# Minibinder edits at a loop-rich site on a DUF4329 protein

A tyrosine in one of the target's loops lies at the centre of this site, where the N-terminal segment of a 75-residue minibinder meets one of its later loops. The target is a DUF4329 domain-containing protein from Rhodobacterales. All structures and binding outcomes here are computed, and none has been checked by experiment.

Target sequence: MPMTRFLWVLLLFPANLWAQDLAEMELARETLRALQAPSFAKRREYCGFIGYDARGVLIATDPSPGTQATCYSEIPENFAPVASYHTHGAFDVGYINEVPSDTDYRSDAALYLNGFVSTPGGRLWYVDTRNREVRQICGVACLPVAPGFYKGLNGEIQDVYSVEELMRLMED

Starting binder: SKRKIGKKQIEIIEKLAEDPDPDDDDPNNPFLQAARKFLEENGGSALDFLREHGYPVNDEDDEEDEEELERLRRQ

Predicted structure:
């Protein structure tokens, strides 16, 4: 009898926390999916945040337009961010398109946030500042793919990079 | 944000221009065909191709190379 009551209590507590993580990821995925085409057409990054407004409602902030290689967005007042989001613009052979940069990791870490990054190849990445890594949530063509994308031009893309591996990739 | 490509990525472009991977990519990719033609006709590097065609590349290596050449000239 007492073990059955423990199990019921445990089941009640964790369900909301698990649902929030999934909801945050799905909101970021849909936000970035919708931004792929404008990002390709304008050849620029779009960026913002995922978080909770003053009413406690989970939202994505309106996208800020960036450049082909960078993006800046301010955190709104009365908003509790949990993650950043941004696109990597159009496919450009002169840039490392398909992996979050070391700057993407450092920016999220400095804000005590995680992050979501979409790429011209249609990859979706999670920037995990708690575990000091970036990892693919889903791979090529998971999201819309940019015109002119050529998979081989980016070399082999790992499923996961530690922050140390990421820095080595970007310092070359 | 995105970083400009460096030496490793330029080497990948050069290798793919010479021997494209038919399993991963379109073997008639216009960028790789142009790179191959440039390398065959001019004898340069993939870096030279990228610069002449206006692609952003890491400029730090060029400055180091120019400094070394200047040093050698002054010997």
């Amino acid at each position: 009898m007492p073990m059955t009551r423990f199990l019921w209590v445990l089941l009640l507590f964790p369900a909301n926390l698990w649902a929030q993580d999934l909801a945050e990821m799905e909101l970021a995925r849909e936000t970035l999916r919708a931004l792929q085409a404008p990002s390709f057409a304008k050849r620029r990054e779009y960026c913002g945040f995922i978080g909770y407004d003053a009413r406690g409602v989970l939202i994505a902030t309106d996208p800020s337009p960036g450049t082909q290689a960078t993006c800046y967005s301010e955190i709104p007042e009365n908003f509790a961010p949990v993650a950043s989001y941004h696109t990597h613009g159009a496919f450009d052979v002169g840039y490392i398109n398909e992996v979050p940069s070391d700057t993407d990791y450092r920016s999220d870490a400095a804000l005590y946030l995680n992050g979501f990054v979409s790429t011209p190849g249609g990859r979706l990445w999670y920037v995990d500042t708690r575990n000091r890594e970036v990892r693919q949530i889903c791979g090529v063509a998971c999201l819309p793919v940019a015109p002119g994308f050529y998979k081989g031009l980016n070399g082999e893309i790992q499923d996961v990079y530690s922050v140390e591996e990421l820095m080595r990739l970007m310092e070359d | 944000s995105k970083r400009k490509i460096g030496k490793k990525q330029i080497e990948i472009i050069e290798k793919l221009a010479e021997d494209p991977d038919p399993d991963d990519d379109d073997p008639n990719n216009p960028f790789l065909q142009a790179a191959r033609k440039f390398l065959e006709e001019n004898g340069g590097s993939a870096l030279d191709f990228l610069r002449e065609h206006g692609y952003p590349v890491n400029d730090e290596d060029d400055e180091e190379d120019e400094e070394e050449l200047e040093r050698l000239r002054r010997q």

That tyrosine is the target's Tyr95, touched by binder residues Lys2, Lys4, Ile5 and Pro56. The binder's Ser1 hydrogen-bonds to target Glu45, His86, His88, Ser101 and Asp104, while its first two helices reach Val93, Tyr150 and Leu153. Each variant makes one edit to the binder and is compared with the running best.

## The N-terminal segment and the Val93 patch

K2R replaces Lys2, which lies against target Ala69, His88, Tyr95 and Asn97 and hydrogen-bonds to Asn97 and the backbones of Ala69, His88 and Ala90. The edit is predicted to be neutral and is not kept. Arginine preserves these hydrogen bonds and adds one to the target's Gln68 backbone, while binder Lys8 loses its bond to Asp172. One long cationic side chain seems to substitute for the other.

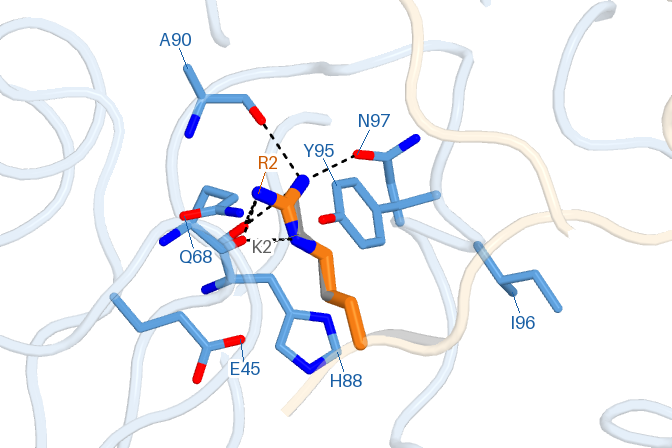
K2R near target Gln68, His88, Tyr95 and Asn97, with the old side chain gray, the new one orange and target residues blue. Throughout, dashed lines are the polar contacts of just the one model drawn; a bond that most other predictions lack is treated as absent in the text.

L50Y alters a helix 3 leucine that only grazes target Val93. Computed binding goes up sharply, and this variant becomes the running best. Tyr50 rests against Val93 and hydrogen-bonds to its backbone. The longer side chain probably closes a gap, offering a ring to the nonpolar valine and a hydroxyl to the main chain.

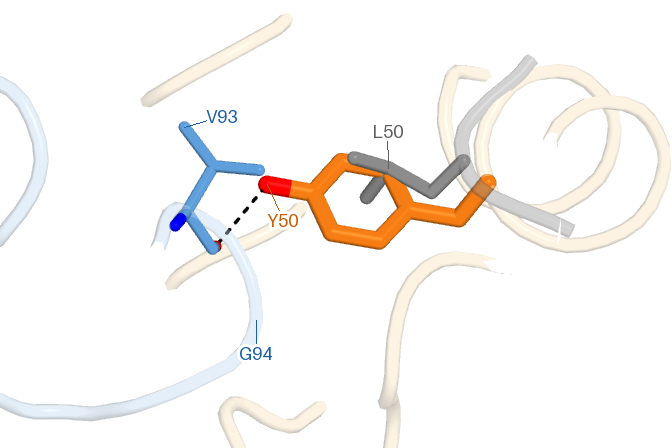
L50Y beside target Val93 and Gly94.

In helix 2, F31K replaces a phenylalanine that covers target Val93 and Leu153. The modelled interface deteriorates greatly, so Phe31 stays. Lys31 forms a salt bridge with target Glu156, binder Phe38 takes up contact with the hydrophobic patch, and binder Arg3, Ile12 and Leu16 lose contacts. The new charge pair apparently cannot compensate for disrupted nonpolar packing.

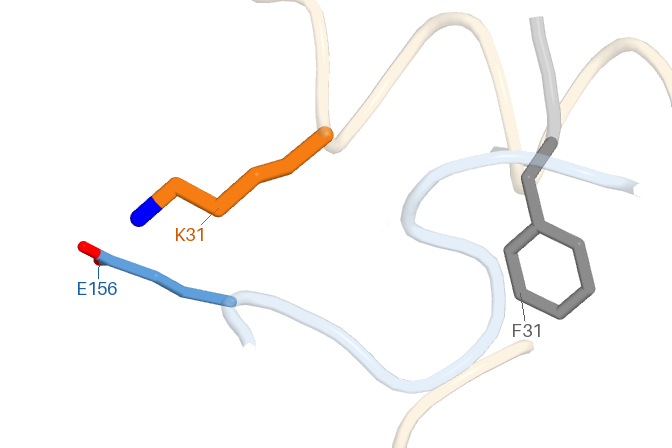
F31K with target Glu156, the old binder superposed on the new pose.

## The flanking loops and helix 1

D62E lengthens a loop aspartate that has no persistent contact with the target. Computed binding is unchanged, and the edit is dropped. Glu62 also makes no lasting contact, as might be expected for a conservative change outside the interface.

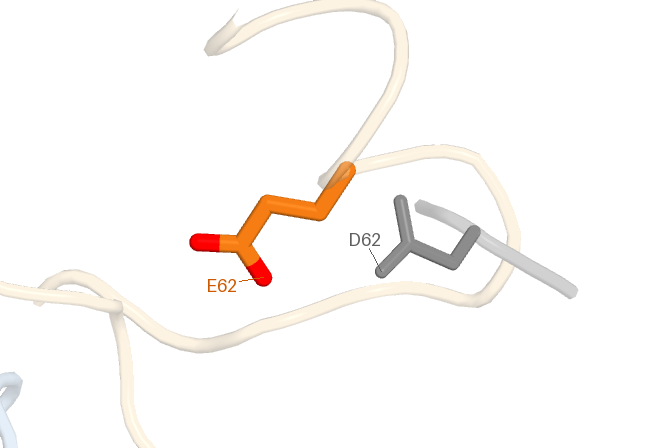
D62E, with no target residue close enough to be drawn.

K8I changes a helix 1 lysine whose backbone hydrogen-bonds to the target's C-terminal Asp172. The edit is predicted to impair binding and is set aside. Ile8 only brushes target Arg168 and Leu169, binder Asn58 now engages Asp172, and binder Arg3 loses its bond to Thr103. K2R gave up the same Lys8 bond without a predicted penalty, so removing a positive charge near an acidic terminus may matter more.

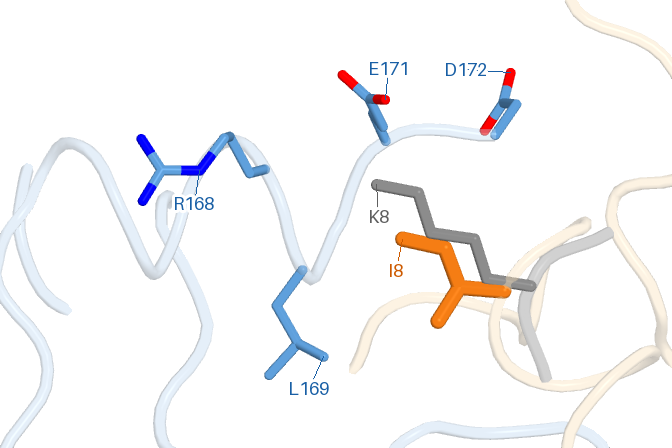
K8I among target Arg168, Leu169, Glu171 and Asp172.

K2A shortens Lys2, which in the running best touches target Gln68 as well as its original partners. Computed binding goes down, and the lysine is retained. Ala2 keeps only the backbone bond to Ala69 and contact with Tyr95. A methyl group is probably too small for this space.

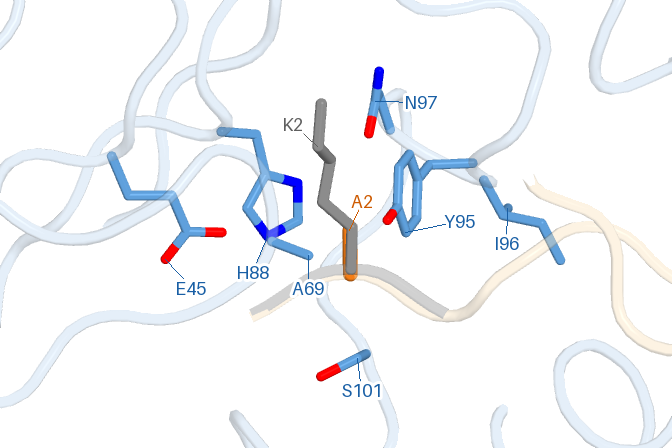
K2A near target Ala69, His88, Tyr95 and Asn97.

Q9N trims a helix 1 glutamine that leans on target Ile96. This edit is predicted to be beneficial and joins L50Y in the running best. Asn9 hydrogen-bonds to target Asn154 and the Leu153 backbone, and its own backbone bonds to Asp172. Binder Ile5 now touches Ile96, and Leu16 reaches Tyr150. The shorter side chain likely holds its amide at a better distance from these polar partners.

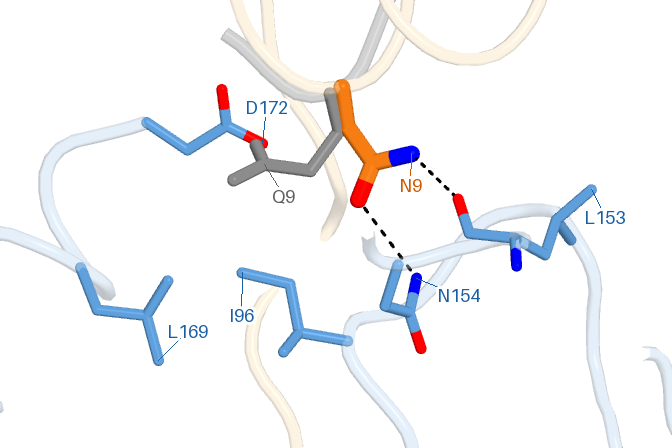
Q9N with target Ile96, Leu153, Asn154 and Asp172.

## Tyr150 and the space beside His88

N29H replaces a loop asparagine that sits against target Tyr150. The edit is predicted to be strongly deleterious and is discarded. The variant has no reliable pose, so contacts cannot explain the result. The larger ring may fit poorly or disturb the loop leading into helix 2.

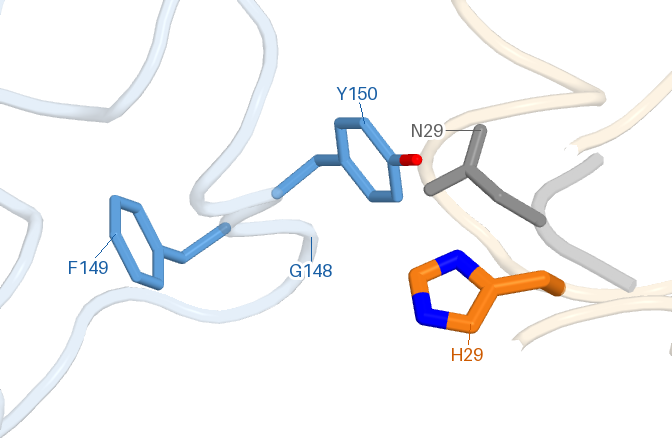
N29H near target Gly148, Phe149 and Tyr150.

D24M removes a loop aspartate that both touches and hydrogen-bonds to target Tyr150. Computed binding falls steeply, and Asp24 remains. Met24 still touches the tyrosine, as binder Phe31 now does, but the hydrogen bond is gone. A nonpolar side chain may be ill suited to this highly polar binder loop.

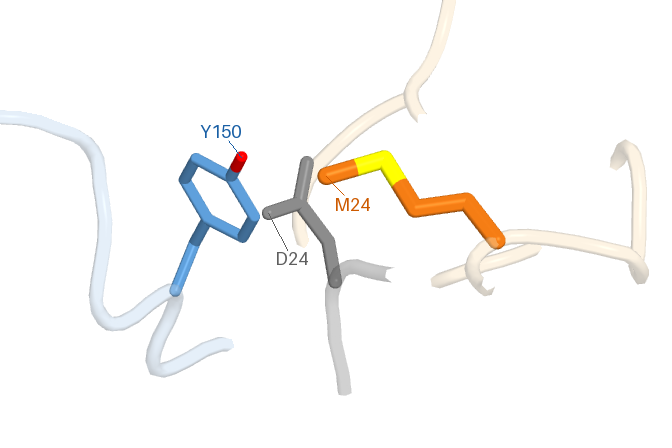
D24M with target Tyr150, the old binder superposed on the new pose.

K2R is next applied to the binder carrying Tyr50 and Asn9, where Lys2 still lies among target Ala69, His88, Tyr95 and Asn97. The modelled interface holds steady, and the edit is not adopted. Arg2 again adds a bond to the Gln68 backbone, which seems to bring no net gain in either background.

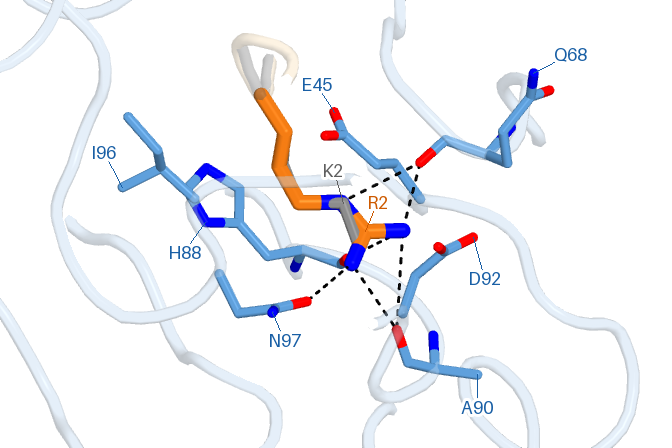
K2R near target Gln68, His88, Ala90 and Asn97.

D26V changes a loop aspartate in only marginal contact with target Tyr150. The edit is predicted to be neutral and is not carried forward. Valine makes fuller contact with the tyrosine, but this peripheral packing appears to add little.

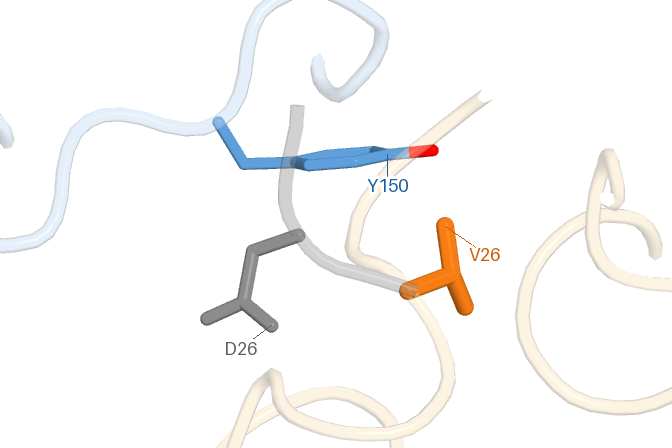
D26V with target Tyr150, the old binder superposed on the new pose.

D24Q puts an amide in place of Asp24, the hydrogen-bonding partner of target Tyr150. Computed binding stays about level, leaving the running best unchanged. Gln24 gives up Tyr150 and merely skims target Lys151. Neither the charge nor that hydrogen bond seems essential, so the methionine result may reflect lost polarity, although the contacts do not settle this.

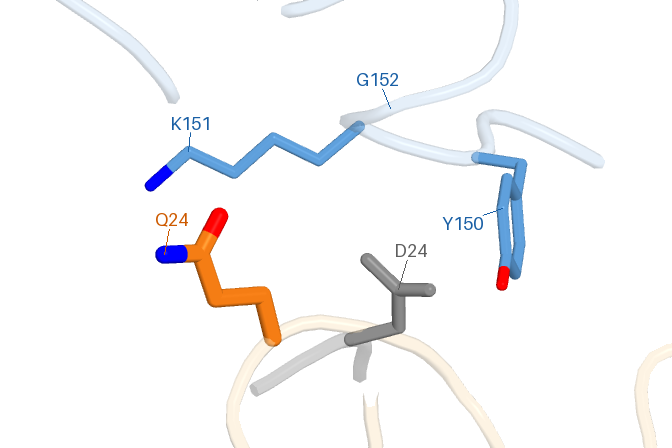
D24Q beside target Tyr150, Lys151 and Gly152.

K2L exchanges Lys2, with its side-chain bonds to target His88, Ala90 and Asn97, for a nonpolar residue. Predicted binding is essentially the same, and Lys2 stays. Leucine loses those bonds but keeps the Ala69 backbone bond and nestles against Gln68, Ala69, His88 and Tyr95. Together with arginine and alanine, this suggests that bulk matters more here than charge.

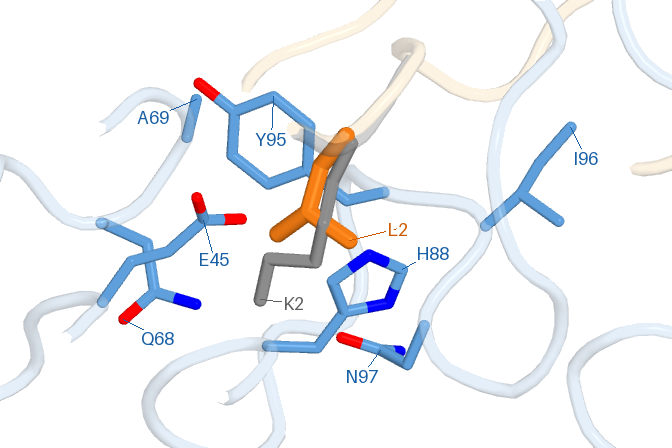
K2L among target Gln68, Ala69, His88 and Tyr95.

## The target loop from Val93 to Tyr95

Y55G removes a loop tyrosine that rests on target Val93. The edit is predicted to impair binding severely and is dropped. No dependable placement emerges for the variant. Glycine probably both uncovers the valine and loosens the binder loop.

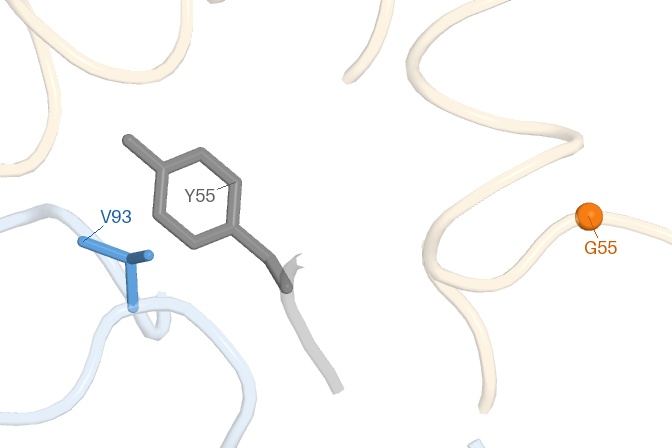
Y55G near target Val93, the variant superposed on the earlier pose.

K4V replaces an N-terminal segment lysine that lies along target Tyr95. The modelled interface deteriorates markedly, so Lys4 is kept. The pose is too uncertain to interpret, but short, branched valine may be unable to cover the ring as the long lysine chain does.

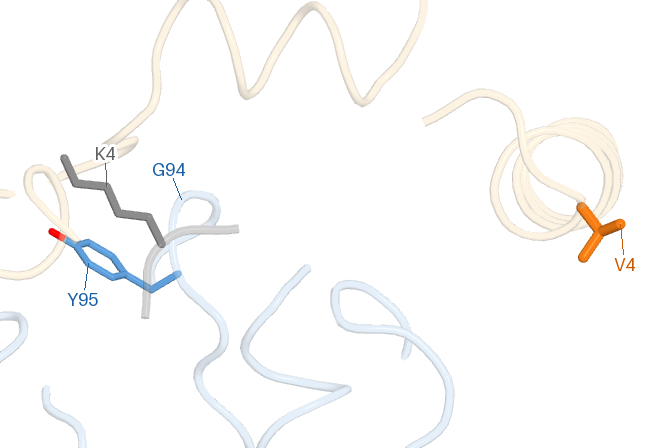
K4V near target Gly94 and Tyr95, the variant superposed on the earlier pose.

P56I changes a loop proline seated against target Gly94 and Tyr95. Computed binding drops sharply, and the edit is not kept. The variant's contacts cannot be assigned with confidence. Proline's compact, rigid ring may set a loop shape that isoleucine cannot maintain.

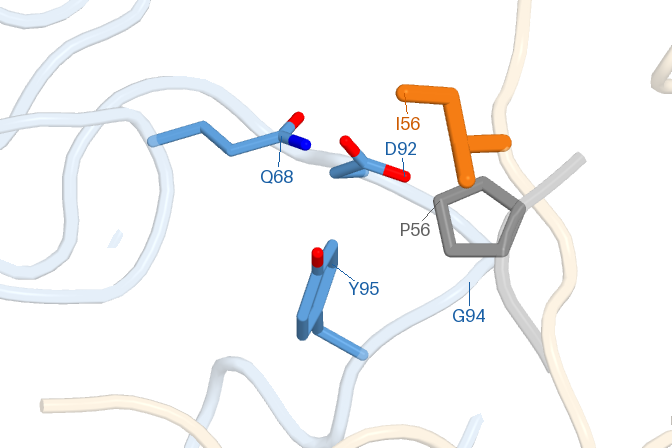
P56I near target Asp92, Gly94 and Tyr95.

## The final complex

The best design overall carries L50Y and Q9N. Its interface is predicted with confidence, and its computed binding is far better than that of the starting design.

Final binder: SKRKIGKKNIEIIEKLAEDPDPDDDDPNNPFLQAARKFLEENGGSALDFYREHGYPVNDEDDEEDEEELERLRRQ

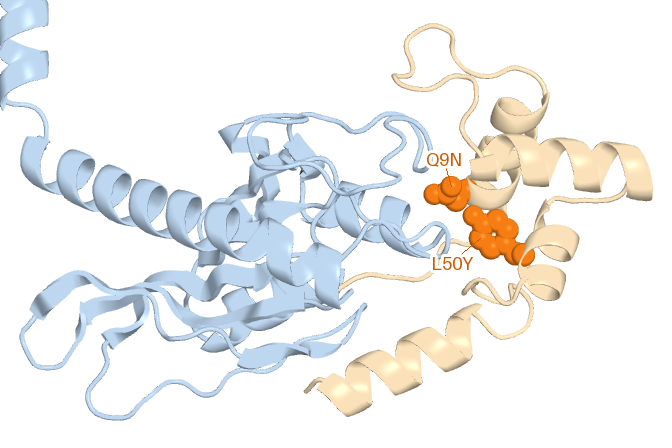
The final complex, with the target pale blue, the binder pale orange and the side chains that differ from the start as orange spheres.

## What the target wants from a binder

The predictions favor close cover of the target's loop from Val93 to Tyr95. Aromatic binder residues at positions 31, 50 and 55 surround Val93, with Tyr50 also bonding to its backbone, while Lys4 and Pro56 meet Tyr95. Position 2 needs bulk, which lysine, arginine or leucine can supply. Binder Ser1 and the Arg3 salt bridge to target Asp102 persist in the final model, although neither residue is varied.

Elsewhere, the models favor a short amide at binder position 9 for target Leu153 and Asn154, and lysine at position 8 near Asp172. Beside target Tyr150, they favor asparagine at position 29 and a polar residue at 24. They disfavor lysine in the hydrophobic patch at 31, alanine at 2, glycine at 55, histidine at 29, methionine at 24, and the branched residues tried at 4, 8 and 56.